Student: The target is a DUF5753 domain-containing protein from Actinomycetes: MGVDVVLVRVERKGTSPKRRHARQVAVVLDTQDRFARLCVSSSLPMLSRADPYGTLVLTRQETNQFVSEVEAESVRSEDPELKDLLGEVLGLARCCEAQEGSELRLEGD

The starting nanobody, numbered sequentially along its chain, is: EVQLVESGGGLVQAGGSLRLSCVASGITRDLNNMAWYRQPPGNERDWVATILPRITIYADSVKGRFTVSRDNAKNTLYLQMNSLEPEDTATYYCWDLWYDIWGQGTLVTVSS

Predicted complex (target, then binder):
């Protein structure tokens, strides 16, 4: 039931609009379902959209809101393991914001 | 008190190399979740690279030419810059994600 956070670079190959090539650049694995449990219990706009049984792809604008929510949860948390995980998630999300052609994906099972 | 101080900037010809240092004081965590940014003259600050516990991620414009490393014994983050181009001319900053603290910057000038 974990929700992994994946930074992806997307490029179009050839002239076909349906030919896109995605390359996984980095992943933060949701061991022990800590991030999934946070998402499922959240009422925040981006975190609450995560699907532990599917994939959510965030746009760059949506990633900006996601960053704000992860920062807020990191400040609130008293669990050091969750704080460490959220720090890694935040790092990937900021890389996504920083470079065009990136996607942040929240990948459930 | 957390403080970041960059050094190693200077004038170099195109094709040359420089190594920048960022000495971090007051940080009690491992040197992770930190980044290098640069600000070209007259432009906005651009992301260069981010170091996370298990991976380092680079902007496409520097990938293959720049390498981030760290020396935890010296509390120092490094940026090795090879095959420098005039477009790499900028003030380079290190940034700590957790403390939201920037260094003062070090100027790199690449001449053709």
């Amino acid at each position: 039931m974990g929700v992994d956070v994946v930074l992806v670079r997307v490029e179009r190959k050839g002239t076909s609009p349906k030919r896109r090539h995605a390359r996984q650049v980095a992943v933060v694995l949701d061991t022990q379902d800590r991030f999934a449990r946070l998402c499922v219990s959240s009422s925040l706009p981006m975190l609450s959209r995560a699907d532990p049984y599917g994939t959510l792809v965030l746009t760059r604008q949506e990633t900006n809101q996601f960053v704000s929510e992860v920062e807020a949860e990191s400040v609130r948390s008293e669990d050091p393991e969750l704080k460490d995980l959220l720090g890694e998630v935040l790092g990937l999300a900021r890389c996504c914001e920083a470079q065009e052609g990136s996607e942040l994906r929240l990948e459930g099972d | 008190e957390v403080q970041l101080v960059e050094s190693g900037g200077g004038l170099v010809q195109a094709g040359g190399s420089l190594r920048l240092s960022c000495v971090a004081s007051g940080i009690t965590r491992d040197l992770n979740n930190m980044a290098w940014y640069r600000q070209p003259p007259g432009n906005e600050r651009d992301w260069v690279a981010t170091i996370l516990p298990r991976i380092t991620i680079y902007a496409d414009s520097v990938k293959g030419r720049f390498t981030v490393s760290r020396d935890n014994a010296k509390n120092t983050l490094y940026l090795q810059m090879n095959s420098l181009e005039p477009e790499d001319t900028a003030t380079y900053y290190c940034w700590d994600l957790w403390y939201d603290i920037w260094g003062q910057g070090t100027l790199v000038t690449v001449s053709s």

Tutor: All the structures and binding effects here are predicted by computation rather than measured.

Student: What happens in the first trial, with Pro53→Arg + Trp98→Tyr in the binder?

Tutor: Predicted affinity rises. In CDR2, Pro53 rests against the target's Glu88, whereas Arg53 forms a salt bridge with target Asp84 and a backbone hydrogen bond to Glu88. In CDR3, Trp98 lies on target Gly87, while Tyr98 only grazes Lys83. A positive charge plausibly suits this acidic stretch of helix, though neither mutation is tested alone. Both enter the incumbent, the best design so far.

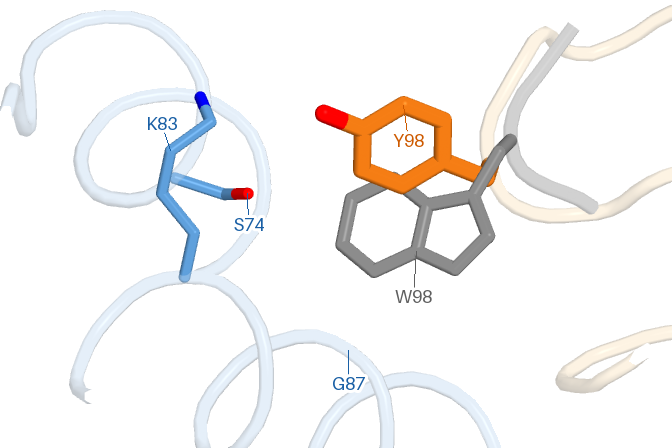
Trp98→Tyr, with the old side chain gray, the new one orange, and target residues Ser74, Lys83 and Gly87 blue. Throughout, dashed lines are the polar contacts of just the one model drawn; the text follows the consensus of the predictions, so the two can differ.

Student: What about Arg53→Glu + Ile57→Met?

Tutor: Predicted affinity falls sharply, and no reliable binding arrangement emerges. Glu53 would put a negative charge where arginine pairs with the target's Asp84, so repulsion is a likely cause. Methionine also replaces a branched CDR2 side chain that sits against target Leu7, Ala26 and Cys95, and it may share the blame.

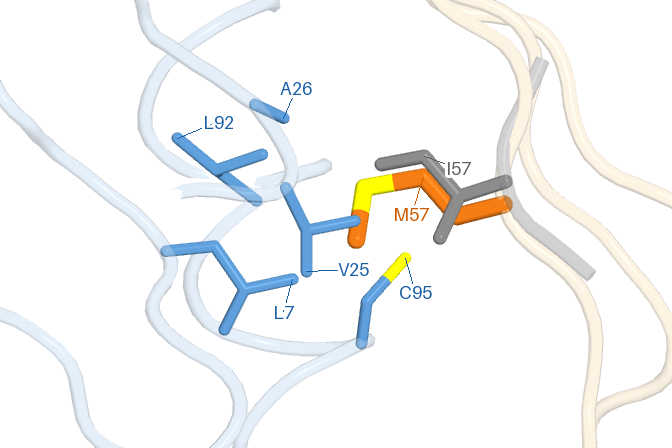
Ile57→Met beside target Leu7, Val25, Ala26, Leu92 and Cys95.

Student: And Leu52→Thr on its own?

Tutor: There is a large fall in predicted affinity, with the binder's placement left uncertain. Leu52, in CDR2, only brushes the target's Glu88, Gly91 and Leu92, so its contacts hardly explain the size of the loss. Perhaps the shorter, polar threonine fills that space poorly or supports the loop less well.

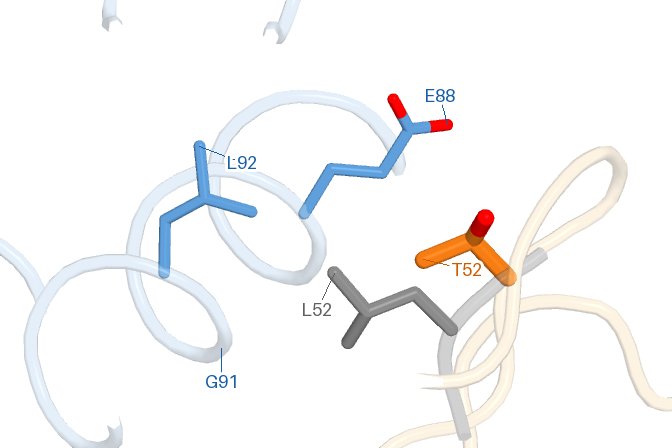
Leu52→Thr near target Glu88, Gly91 and Leu92.

Student: How does Ile55→Leu + Ile57→Leu fare?

Tutor: Predicted affinity falls steeply. CDR2 position 55 still meets the target's Ala26, but Leu57 keeps Cys95 while losing Leu7 and Ala26. The binder's Thr50 also leaves Cys95. New hydrogen bonds from binder Asn33 to target Asp84 do not compensate. Leucine is about as hydrophobic as isoleucine but branches farther from the backbone, so shape may matter here.

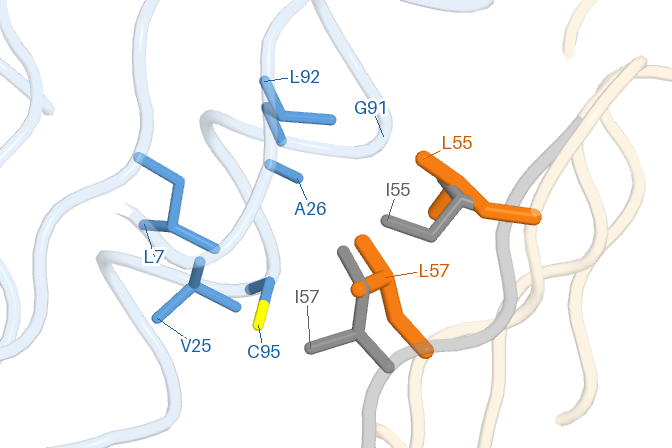
Ile55→Leu + Ile57→Leu among target Leu7, Val25, Ala26, Gly91, Leu92 and Cys95.

Student: What does Ile57→Ser + Tyr58→Thr do?

Tutor: It brings a heavy fall in predicted affinity, and the complex cannot be modelled with confidence. Serine is small and polar, probably a poor substitute for isoleucine against the target's Leu7, Ala26 and Cys95. Neighboring Tyr58 has only slight contact with target Gln99, but losing its ring could matter too. The incumbent stays.

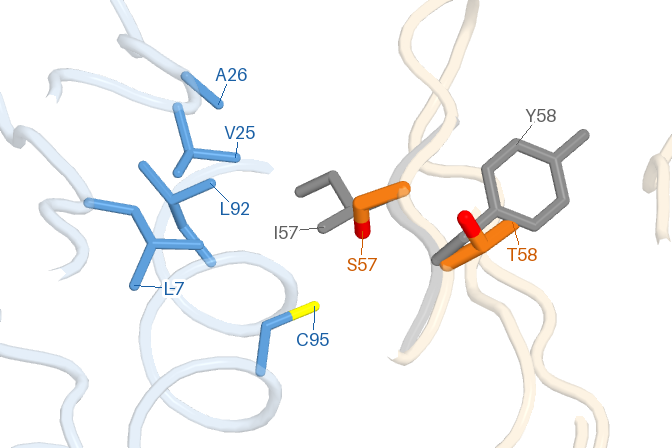
Ile57→Ser + Tyr58→Thr, overlaid on the incumbent's pose, with target Leu7, Val25, Ala26, Leu92 and Cys95.

Student: In CDR3, what comes of Leu97→Arg + Tyr98→Phe?

Tutor: Predicted affinity falls a long way, with no dependable pose. Leu97 lies against the target's Arg94, so an arginine there would bring like charges together. That seems a likelier cause than removing the hydroxyl from Tyr98, which just skims target Lys83, but this trial cannot separate them.

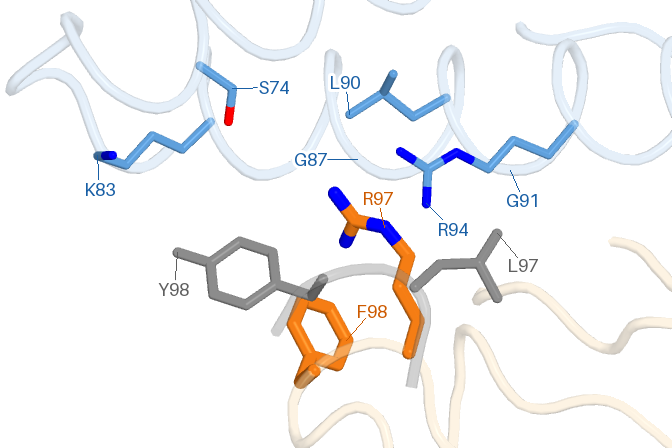
Leu97→Arg + Tyr98→Phe with target Ser74, Lys83, Gly87, Leu90, Gly91 and Arg94.

Student: And Ile57→His + Leu97→Glu?

Tutor: Again predicted affinity falls sharply, and the pose is unresolved. Glu97 could in principle pair with the target's Arg94, but any such benefit does not rescue this design. Histidine puts a polar ring where Ile57 meets target Leu7, Ala26 and Cys95. Both mutations give up hydrophobic packing, and either could be responsible.

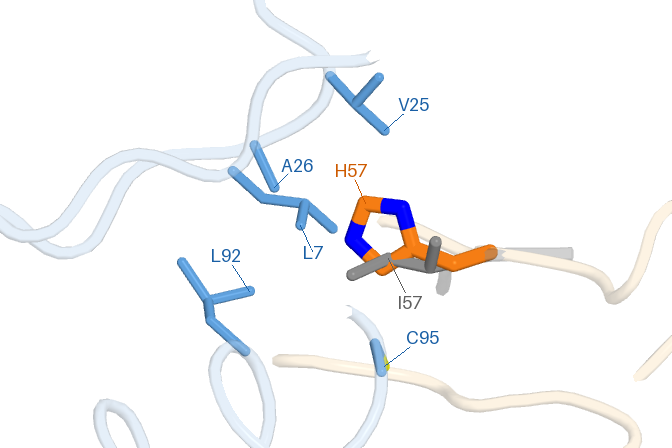
Ile57→His amid target Leu7, Val25, Ala26, Leu92 and Cys95.

Student: Where does Asn32→Ser + Ile55→Phe lead?

Tutor: Predicted affinity rises, and both mutations join the incumbent. Ile55 touches the target's Ala26, and the larger phenylalanine ring extends along that strand to Val27. The binder's Tyr98 also settles against target Lys83. CDR1 position 32 has no consistent contact before or after. Broader hydrophobic packing is a reasonable guess at the cause, but an indirect effect of serine remains possible.

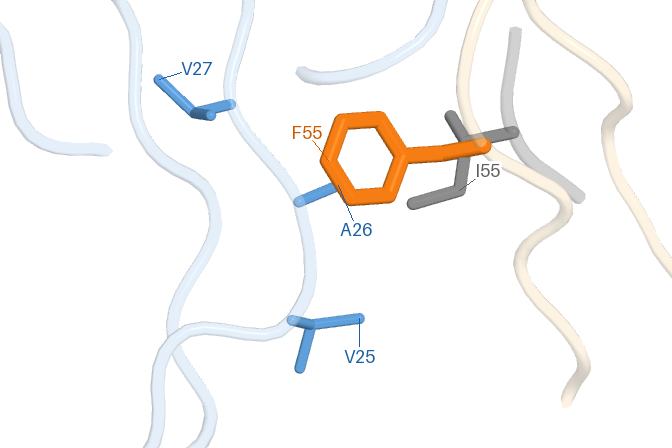
Ile55→Phe alongside target Val25, Ala26 and Val27.

Student: What is the effect of Asp100→Leu?

Tutor: A large rise in predicted affinity makes this the new incumbent. Asp100, in CDR3, has no lasting contact, while leucine lightly touches the target's Glu71, Ser74, Val75 and Leu90. The rest of the loop engages more, with Leu97 on target Gly87 and Gly91, and Tyr98 on Pro80. I infer that removing a negative charge near Glu71 and offering a nonpolar group to Val75 and Leu90 helps the whole loop sit closer.

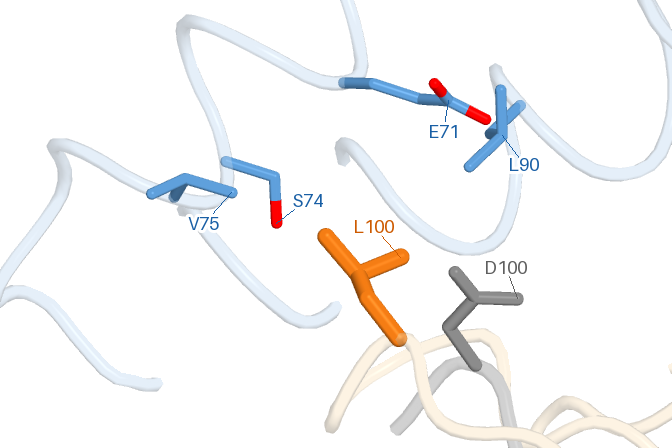
Asp100→Leu with target Glu71, Ser74, Val75 and Leu90.

Student: What about Tyr98→Phe by itself?

Tutor: Predicted affinity is essentially unchanged. Either ring lies against the target's Pro80, Lys83 and Asp84, so the hydroxyl appears dispensable. This also points toward Arg97 as the trouble in the earlier pairing, although the incumbent has since changed. Tyr98 stays.

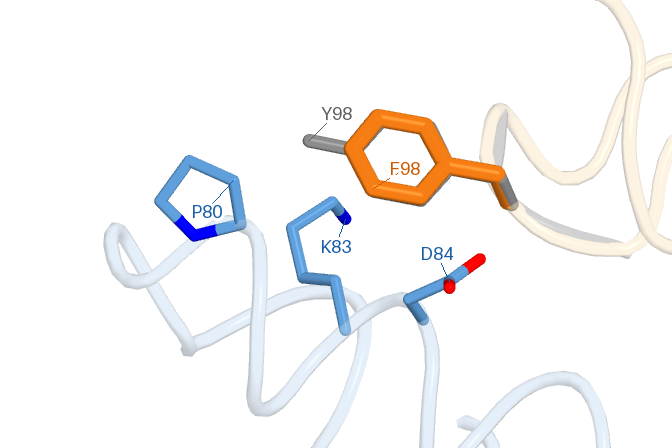
Tyr98→Phe next to target Pro80, Lys83 and Asp84.

Student: And Phe55→Val?

Tutor: Predicted affinity holds about level. Valine keeps the target's Ala26 but loses Val27, while the binder's Leu52 gains contact with target Glu88. So the ring's extra reach is not essential in this design, which weakens my guess about the earlier gain. The incumbent keeps Phe55.

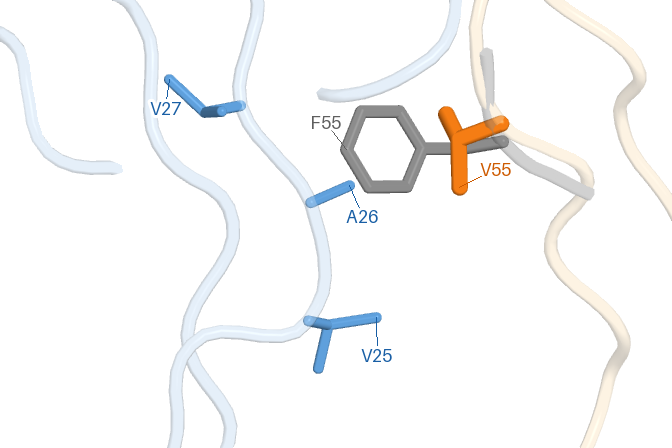
Phe55→Val beside target Val25, Ala26 and Val27.

Student: How does Thr50→Gly + Tyr98→Phe turn out?

Tutor: Predicted affinity falls. Phe98 preserves the ring's packing and adds a backbone hydrogen bond to the target's Lys83. It is neutral alone, so suspicion rests on glycine. Thr50, in CDR2, lightly contacts target Gly91 and Cys95, and glycine loses both. The binder's framework Trp47 shifts from target Ala98 and Gln99 toward Gly91 and Arg94, and Leu52 leaves target Leu92. Threonine may be holding its neighbors in position.

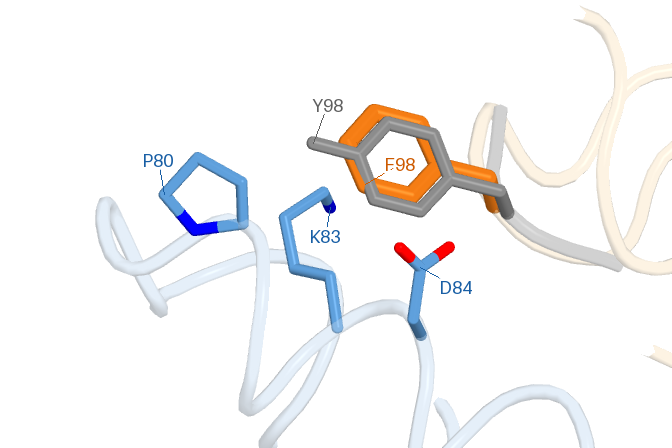
Tyr98→Phe with target Pro80, Lys83 and Asp84.

Student: What does Ala59→Glu change?

Tutor: It makes little difference to predicted affinity, and is not kept. Both side chains, at the end of CDR2, merely brush the target's Gln99. The added charge finds no partner, and this peripheral spot seems to have room for it.

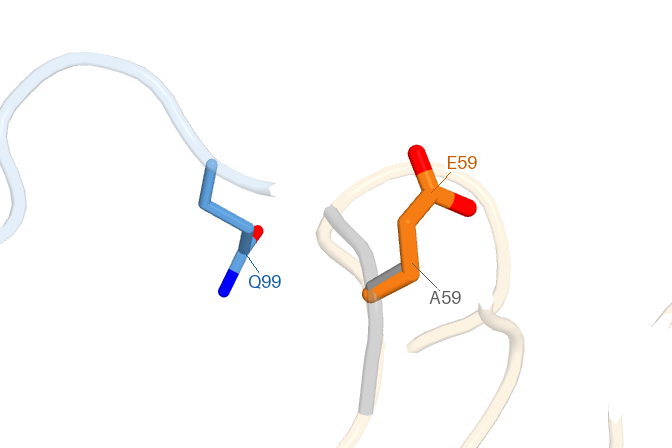
Ala59→Glu near target Gln99.

Student: And Ile57→Val?

Tutor: Predicted affinity stays about the same, so Ile57 remains. In this incumbent, isoleucine rests on the target's Cys95, and valine keeps that contact and adds Val25. Both are hydrophobic and branch right beside the backbone. That shape may be what the site prefers, although methionine, leucine, serine and histidine each appear only with another mutation, on an earlier incumbent.

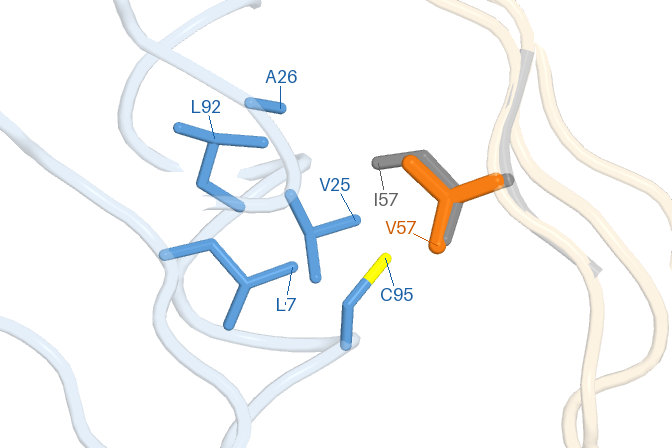
Ile57→Val among target Leu7, Val25, Ala26, Leu92 and Cys95.

Student: What happens with Arg29→Lys + Leu97→Ser?

Tutor: Predicted affinity barely moves, and the incumbent stands. In CDR1, Arg29 forms a salt bridge with the target's Asp84 that lysine does not keep. Ser97 retains target Gly87 but gives up Leu90 and Gly91. The contacts do not explain why these losses cost so little. Position 97 evidently need not be hydrophobic, at least in this combination.

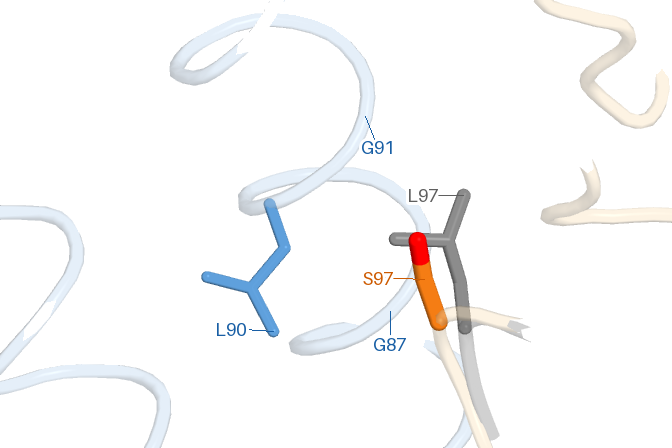
Leu97→Ser against target Gly87, Leu90 and Gly91.

Student: What about Arg53→Pro + Leu100→Asp?

Tutor: Predicted affinity falls drastically, leaving no trustworthy pose. These reversions remove Arg53's salt bridges to the target's Asp84 and Glu88, and put a negative charge back where Leu100 approaches Glu71, Ser74, Val75 and Leu90. The result agrees with the earlier gain from Leu100, but does not reveal how much is owed to Arg53.

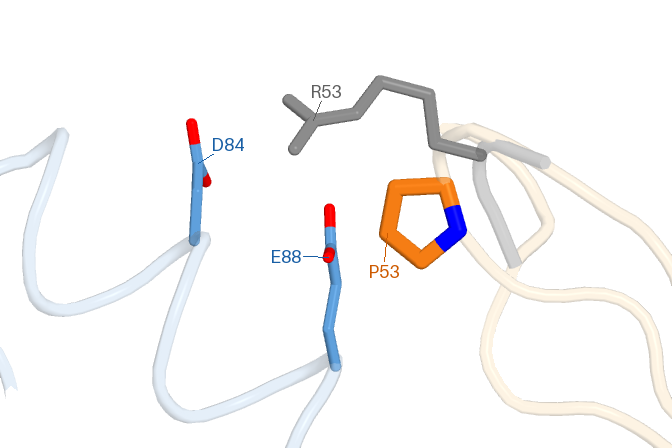
Arg53→Pro with target Asp84 and Glu88.

Student: And Ala59→Leu + Leu97→Gln?

Tutor: The fall in predicted affinity is large. Leu59 presses on the target's Ala98, where alanine only grazes Gln99, and Gln97 keeps target Gly87 and Leu90 but loses Gly91. The binder's Ser32 loses a hydrogen bond to target Asp84, Asn33 leaves Glu88, and Trp47 leaves Gln99. Gains such as a hydrogen bond from binder Tyr37 to target Arg94 do not make up for it. The binder seems to shift, and either mutation could be the cause.

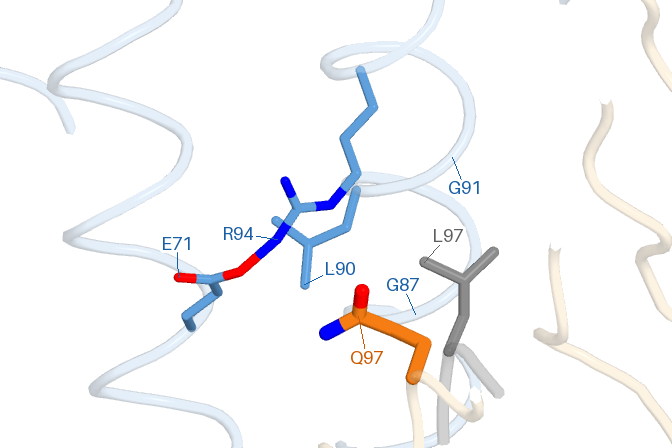
Leu97→Gln with target Glu71, Gly87, Leu90, Gly91 and Arg94.

Student: Which design is best overall?

Tutor: The one carrying Asn32→Ser + Pro53→Arg + Ile55→Phe + Trp98→Tyr + Asp100→Leu. Its predicted affinity is far above the start's, and its interface is modelled confidently. Its sequence is: EVQLVESGGGLVQAGGSLRLSCVASGITRDLSNMAWYRQPPGNERDWVATILRRFTIYADSVKGRFTVSRDNAKNTLYLQMNSLEPEDTATYYCWDLYYLIWGQGTLVTVSS

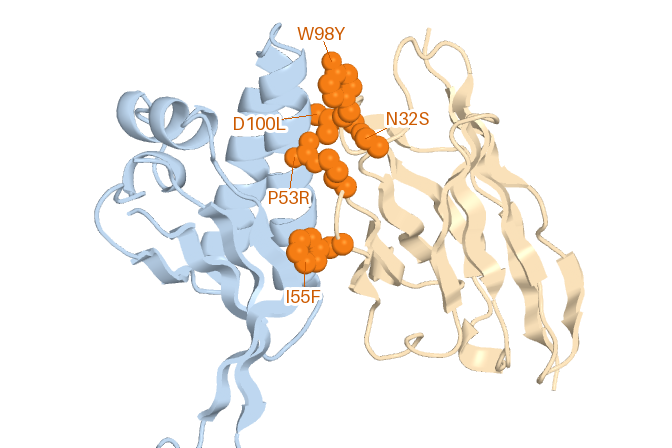
The whole final complex, with the target pale blue, the binder pale orange, and side chains that differ from the start as orange spheres.

Student: So what does this target want from a binder?

Tutor: The predictions favor polar partners for its acidic Asp84 and Glu88, with hydrophobic packing around them. Binder Arg53 pairs with both acids, while Ser32, Asn33 and the apparently replaceable Arg29 also engage Asp84.

In CDR2, they favor Leu52 against target Leu92, threonine over glycine at 50, phenylalanine or valine at 55 against Ala26, and isoleucine or valine at 57 against Cys95. In CDR3, they favor leucine over aspartate at 100, the clearest single gain, and accept tyrosine or phenylalanine at 98 against target Pro80, Lys83 and Asp84. Leu97 fits the helix face, with serine also tolerated. Binder Trp47 on target Cys95, Ala98 and Gln99, Trp95 on Leu90 and Arg94, and Asp60 paired with Arg9 complete the interface, though none is varied.

The predictions argue against threonine at 52 and aspartate at 100. With less certainty, because these come in pairs, they also discourage an acid at 53, polar or differently shaped side chains at 57, and long polar or charged ones at 97.